Editing a minibinder against a YubB ferredoxin-like protein

The target was the YubB ferredoxin-like domain-containing protein from Pontiella desulfatans.

Target sequence: MPNHCNNEVTLHCRTEEIALRIKAHLAGKESLFDFTSLLPTPEELLESTDDPEVNARRIAQYGHDGWYDWRVANWGTKWNSYDCTLDDSNIRNGRLNYCFLTAWCPPEGICRKLKEYITAHALDIDVSWFYYEPMNGIRGHLEQEVGHGESRNQNA

Starting binder, 71 residues: MELLERFRGNDAEFFERLYAYYQQFRAEGGDLSAEEAYRLAYQALKEEDPEYVEDYEDDLQALVKEVRRNQ

All structures and binding effects here were computed rather than measured, and they may be mistaken.

Trial 1 made p.Gly9Arg in the binder's first helix, where the glycine had grazed target Asn3 and Asn136. The variant ranked better and became the running best. Arg9 only brushed target Asn136, while binder Asn10 settled against target Trp104 and binder Arg6 lost its salt bridge to target Asp69. Replacing a flexible glycine may have steadied this stretch, since the arginine itself touched so little.

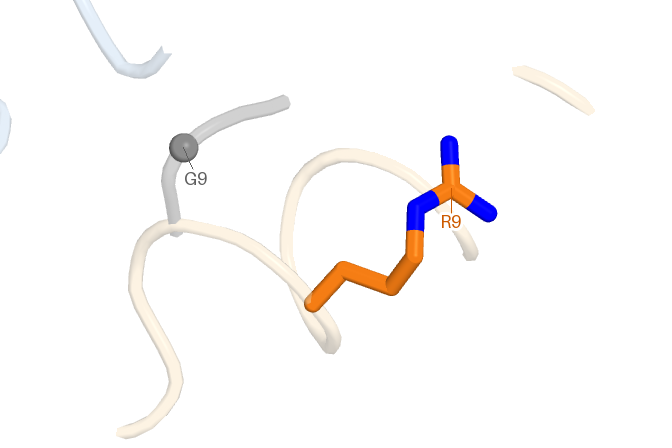
The p.Gly9Arg edit, with the old binder laid onto the new pose and no target residue close enough to draw; close-ups show old side chains in gray, new ones in orange and target residues in blue. The close-ups each come from a single predicted structure, whose polar contacts are dashed; the discussion ignores those that don't recur across predictions.

Trial 2 stayed in that helix with p.Phe7Val, replacing a ring that lay against target Trp104. This edit was expected to hurt and was dropped. Valine made no lasting contact, and binder Asp11 also came away from the tryptophan. A short, branched side chain probably could not reach the broad aromatic surface that phenylalanine had covered.

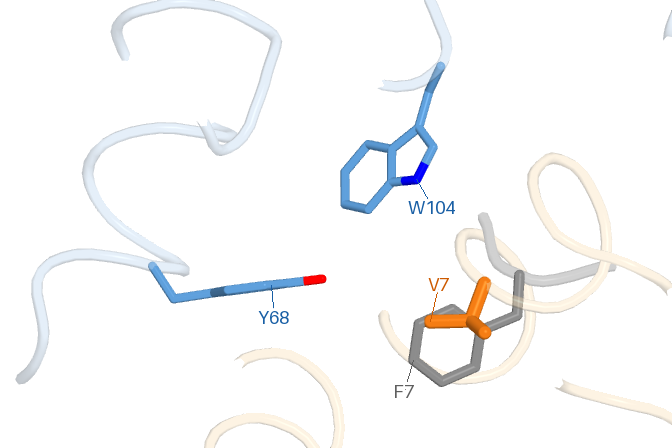
The p.Phe7Val edit beside target Tyr68 and Trp104.

Trial 3 made p.Asp11Met in the loop after the first helix, where the aspartate rested on target Trp104. The design ranked far worse, with no reliable placement on the target. Aspartate often caps the start of a helix by accepting backbone hydrogen bonds, so methionine may have disturbed the turn into the binder's second helix.

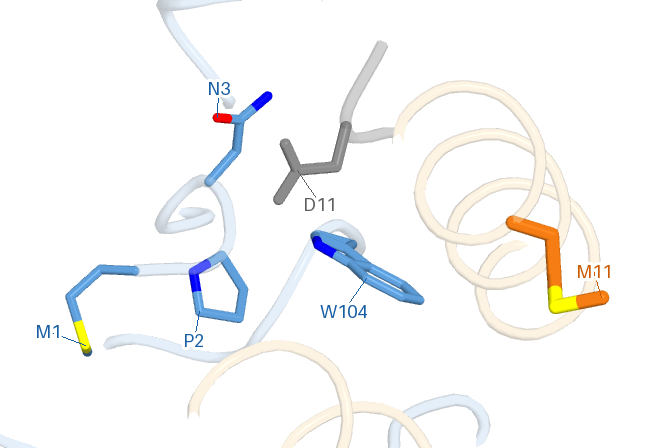
The p.Asp11Met variant laid onto the earlier pose, with target Met1, Pro2, Asn3 and Trp104.

Trial 4 tested p.Asn70His near the end of the binder's fourth helix, at a position with no steady target contact. It was predicted to diminish binding and was not kept. Histidine made no steady contact either. Far along the chain, binder Asp11 lost touch with target Trp104, but the contacts offered no clear link to the edit.

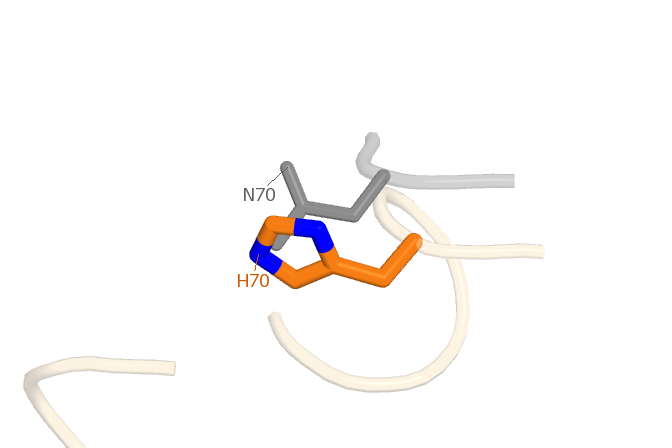
The p.Asn70His edit, with no target residue near enough to draw.

Trial 5 made p.Asp59Glu in the fourth helix. The aspartate had hydrogen-bonded to target Tyr68, formed a salt bridge with target Lys78, and nestled against both. The variant ranked far worse, and its binding mode became uncertain. Glutamate kept the charge but added a carbon, suggesting that the acid had to sit at just the right distance to serve both partners.

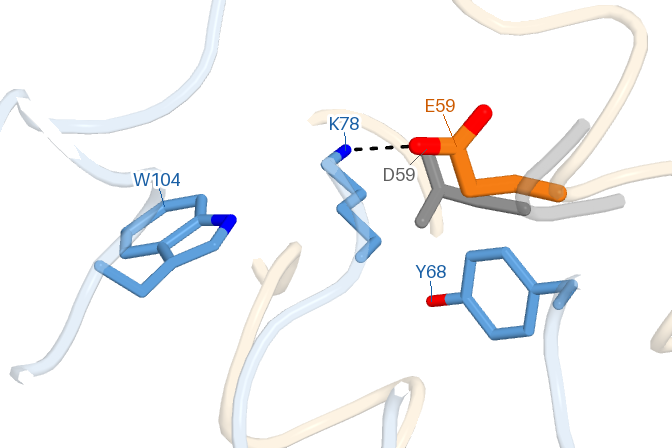
The p.Asp59Glu edit with target Tyr68, Lys78 and Trp104.

Trial 6 made p.Lys65Arg further along that helix, where the lysine formed a salt bridge with target Asp65. This swap was predicted to boost binding and joined the running best. Arginine kept the bridge and added hydrogen bonds to the backbone of target Thr49 and Asp65. Its guanidinium group donates hydrogen bonds in several directions, which likely suited these polar target loops.

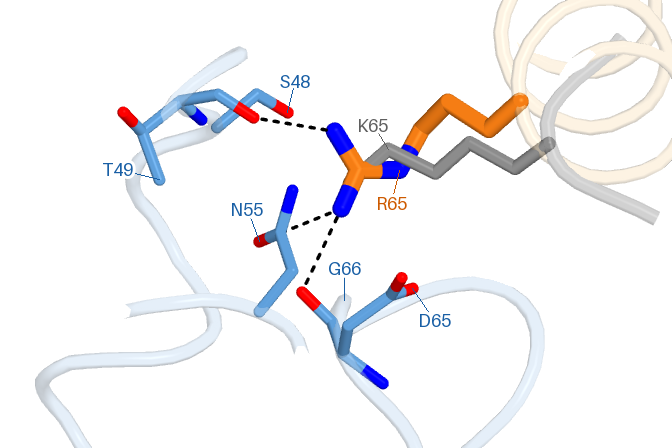
The p.Lys65Arg edit among target Ser48, Thr49, Asn55, Asp65 and Gly66.

Trial 7 combined p.Leu40Arg in the third helix with p.Asp55Glu and p.Val67Ala in the fourth. Of the old residues, only Asp55 had steady contacts, lying against target Met1 and Trp79. Together the edits ranked worse and were set aside. Glu55 touched target Met1 and hydrogen-bonded to its backbone but left Trp79, and the other two positions stayed out of contact. Binder Asn10 lost a backbone hydrogen bond to target Asn136, and binder Asp11 left target Trp104. No single edit could be blamed.

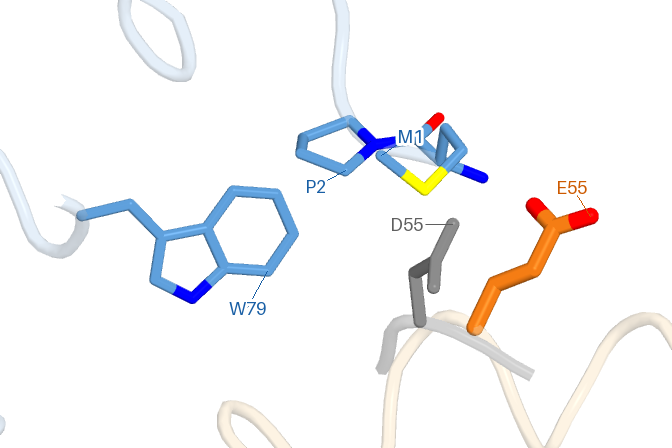
The p.Asp55Glu edit of trial 7, with target Met1, Pro2 and Trp79.

Trial 8 paired p.Asp55Glu with p.Ala12Pro and p.Phe14Trp in the second helix. Again the aspartate had touched target Met1 and Trp79, while the other two had no steady partner. This set was expected to help, and all three edits entered the running best. Glu55 lay against target Met1 alone, Pro12 skimmed target Asn136, and Trp14 stayed clear of the target. Proline often suits a helix's first turn, so the benefit may have come through the binder's fold, though the credit could not be divided.

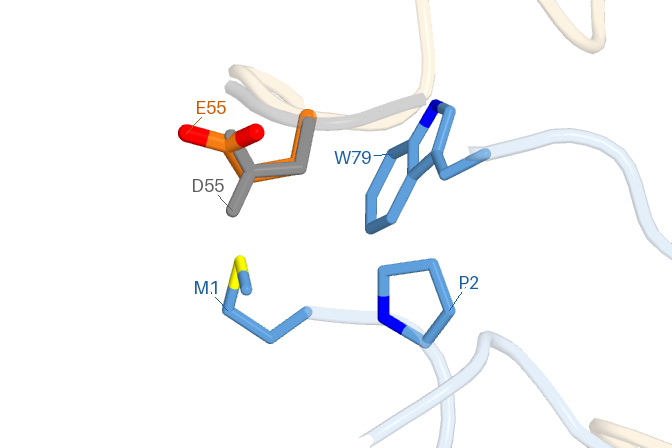
The p.Asp55Glu edit of trial 8, with target Met1, Pro2 and Trp79.

Trial 9 made p.Arg69Val in the fourth helix, where the arginine formed salt bridges with target Asp65 and Asp69. The result ranked worse, leaving the running best in place. Valine found no steady partner, presumably because it lacked both the reach and the positive charge to engage that acidic pair.

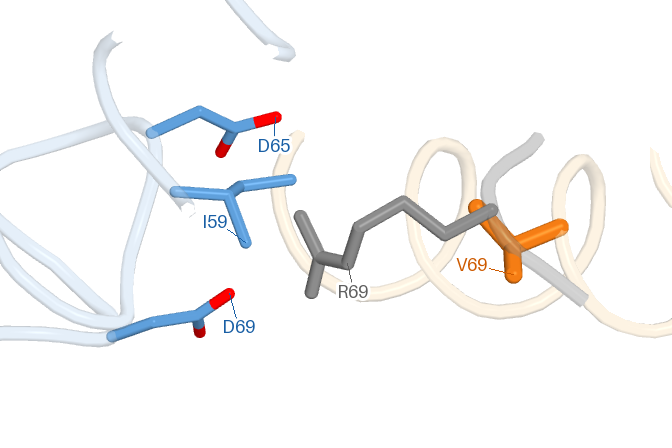
The p.Arg69Val edit with target Ile59, Asp65 and Asp69.

Trial 10 tested p.Asp59Gln. The aspartate still held its hydrogen bond to target Tyr68 and its salt bridge to target Lys78, and now also touched target Trp104. The edit was predicted to diminish binding sharply, and no dependable pose emerged. Glutamine was both longer and uncharged. Taken with the glutamate result, this suggested that the site required a short side chain, probably an acidic one.

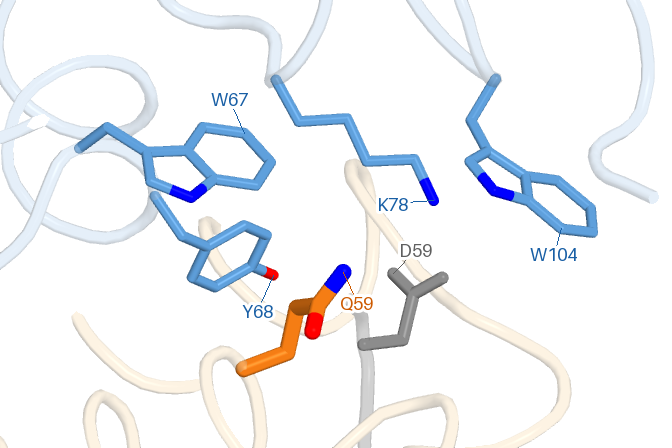
The p.Asp59Gln edit with target Trp67, Tyr68, Lys78 and Trp104.

Trial 11 brought together p.Arg9Gln, p.Asp58Ile and p.Arg65His. Binder Arg9 had grazed target Asn136, and binder Asp58 in the fourth helix had lain against target Trp67 and Tyr68. Binder Arg65 had a salt bridge to target Asp65 and hydrogen bonds to target Asn55 and the backbone of Thr49 and Asp65. The combination ranked far worse and could not be placed with confidence. A shorter, mostly neutral histidine would struggle to keep that network, but the other edits may have mattered too.

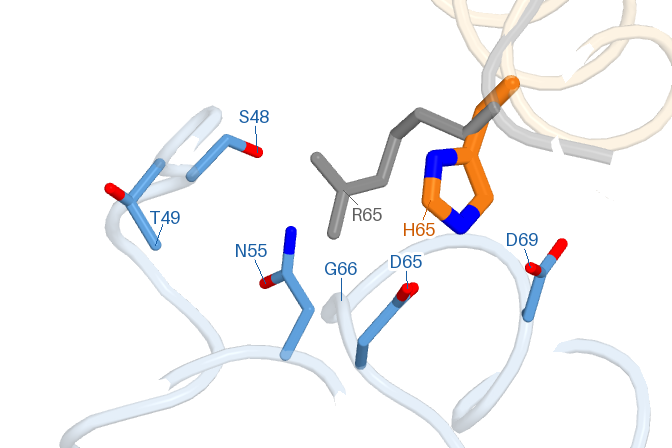
The p.Arg65His edit laid onto the earlier pose, with target Ser48, Thr49, Asn55, Asp65, Gly66 and Asp69.

Trial 12 made p.Arg9Glu along with p.Tyr52Trp and p.Arg68Tyr in the fourth helix. The old residues had, respectively, brushed target Asn136, brushed target Met1 and formed a salt bridge with target Asp50. These edits were expected to hurt badly, and the complex had no trustworthy arrangement. Removing two positive charges and adding a negative one plausibly worked against an acidic target surface, although no edit was isolated.

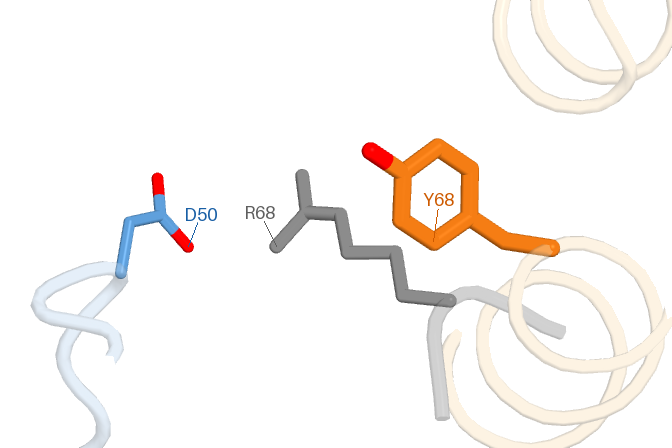
The p.Arg68Tyr edit laid onto the earlier pose, beside target Asp50.

Trial 13 changed the fourth helix with p.Asp58Met, p.Ala62Met and p.Arg69Tyr. Binder Asp58 had rested on target Trp67 and Tyr68, binder Ala62 on that same tyrosine, and binder Arg69 had bridged to target Asp65 and Asp69. The design ranked far worse, again without a credible pose. The methionines may have crowded the target's rings, and tyrosine could not supply the arginine's charge; either could have contributed.

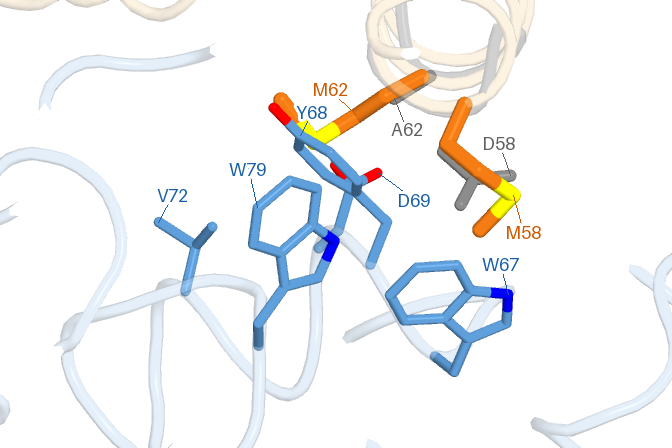
The p.Asp58Met and p.Ala62Met edits laid onto the earlier pose, with target Trp67, Tyr68, Asp69, Val72 and Trp79.

Trial 14 made p.Val53Ala in the fourth helix, where the valine had no steady target contact. It ranked better and became the running best. Alanine made none either, but contacts shifted elsewhere. Binder Arg9 took over from Asn10 in making a backbone hydrogen bond to target Asn136, and binder Asn10 paired backbone to backbone with target Asn3. Binder Asp11 moved from target Trp104, giving up a hydrogen bond, onto target Pro2. Alanine favors helices more than valine does, so the effect may have been an indirect one on the binder's shape.

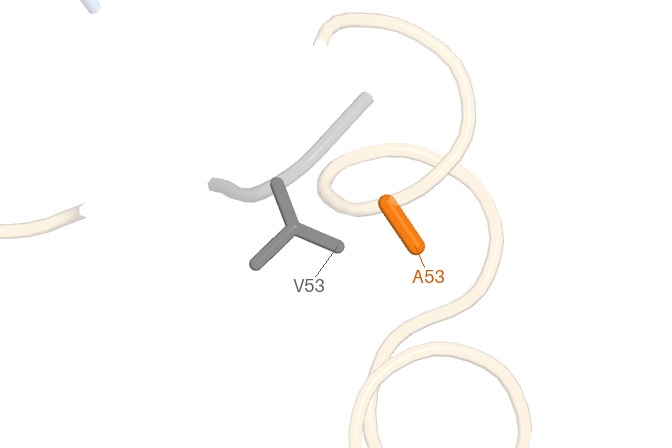
The p.Val53Ala edit, with no target residue within drawing range.

Trial 15 tried p.Asn70His on this newer background, where the asparagine still had no steady partner. The ranking was essentially unchanged, and the edit was not adopted. Histidine again made no lasting contact, so its earlier cost seemed to depend on the surrounding design.

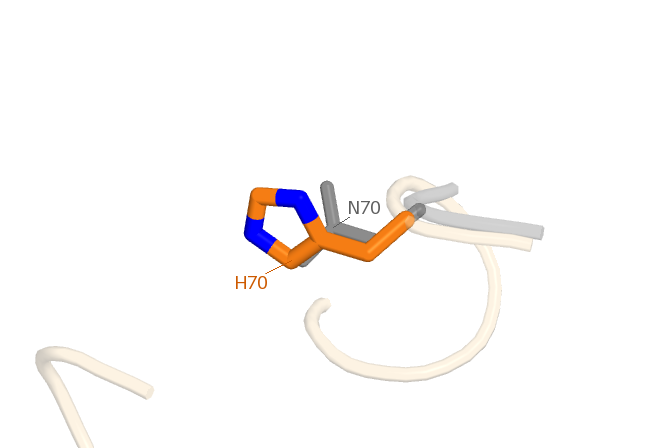
The p.Asn70His edit of trial 15, with no target residue close enough to show.

Trial 16 combined p.Phe7Tyr, p.Tyr56Ser and p.Arg68Gln. Binder Phe7 had lain against target Trp104, binder Tyr56 in the fourth helix had hydrogen-bonded to the backbone of target Met1, and binder Arg68 had paired with target Asp50. A large loss of binding was predicted, with no convincing pose. Serine was probably too short for the hydrogen bond, glutamine lacked the charge, and the added hydroxyl at position 7 may have fitted poorly. Their shares could not be separated.

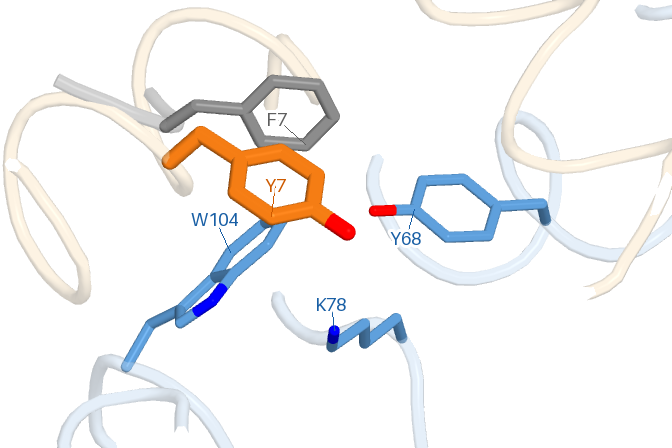
The p.Phe7Tyr edit laid onto the earlier pose, with target Tyr68, Lys78 and Trp104.

Trial 17 tested p.Leu40Arg alone, replacing a third-helix leucine with no steady target contact. It ranked about the same, so the running best stood. Arginine also stayed off the target. This hinted that the edit had not driven the loss in trial 7, though the background had since changed.

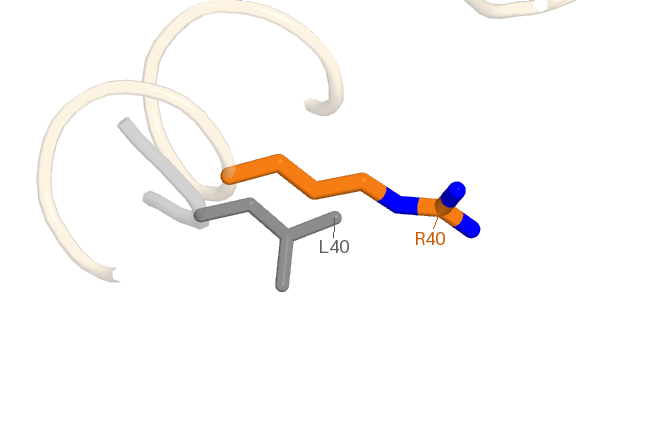
The p.Leu40Arg edit, with no target residue near enough to appear.

Trial 18 made p.Asp11Tyr, p.Pro12Leu and p.Arg65Asn. In the running best, binder Asp11 touched target Pro2, Pro12 grazed target Asn3, and Arg65 hydrogen-bonded to target Ser48. The variant ranked far worse, and its position on the target was unresolved. Reshaping the turn into the second helix and shortening residue 65 were both plausible causes, but this trial could not tell them apart.

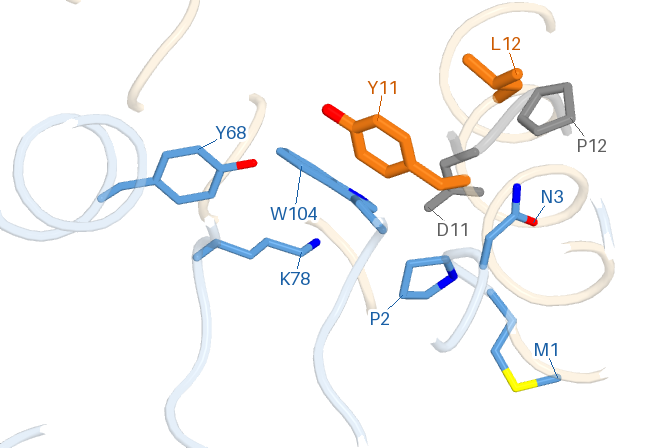
The p.Asp11Tyr and p.Pro12Leu edits laid onto the earlier pose, with target Met1, Pro2, Asn3, Tyr68, Lys78 and Trp104.

The overall best was the design from trial 14, carrying p.Gly9Arg, p.Ala12Pro, p.Phe14Trp, p.Val53Ala, p.Asp55Glu and p.Lys65Arg. It ranked far better than the start, and its interface was predicted with confidence.

Final binder: MELLERFRRNDPEWFERLYAYYQQFRAEGGDLSAEEAYRLAYQALKEEDPEYAEEYEDDLQALVREVRRNQ

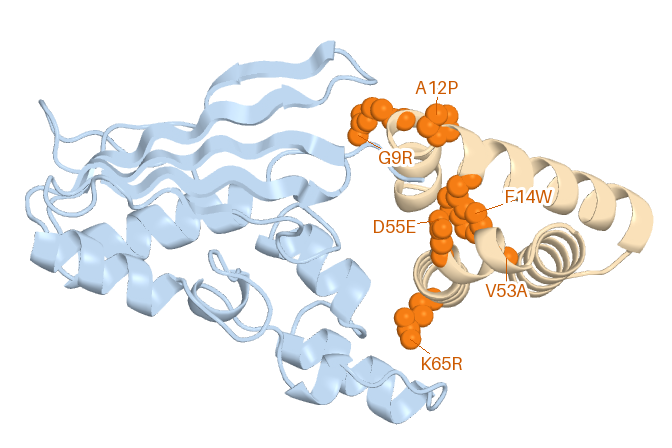
The whole final complex, with the target in pale blue, the binder in pale orange and side chains that differ from the start as orange spheres.

What the predictions favored for this target was, first, a short acid at binder position 59, meeting target Tyr68 and Lys78. Around it, binder Leu3 and the small Ala62 lay against target Tyr68, and binder Asp58 against target Trp67. They also favored an aromatic ring at binder position 7 on target Trp104, accompanied by binder Arg6 and Asn10. The target's first residues were met by binder Tyr56 at Met1, Asp11 at Pro2 and Asn10 at Asn3, while binder Arg9 made a backbone hydrogen bond to target Asn136.

Toward the end of the fourth helix, the predictions favored long, positive side chains: binder Arg65 for target Ser48 and the nearby loops, Arg68 for target Asp50, and Arg69 for target Asp65 and Asp69. Away from the interface, alanine was preferred to valine at binder position 53.

The clearest things to avoid were lengthening binder Asp59, putting methionine in place of Asp11, and trading Phe7 or Arg69 for valine. Bulk at binder positions 58 and 62 and the removal of Tyr56, Arg65 or Arg68 also looked unfavorable, though those changes were only seen in combination with others.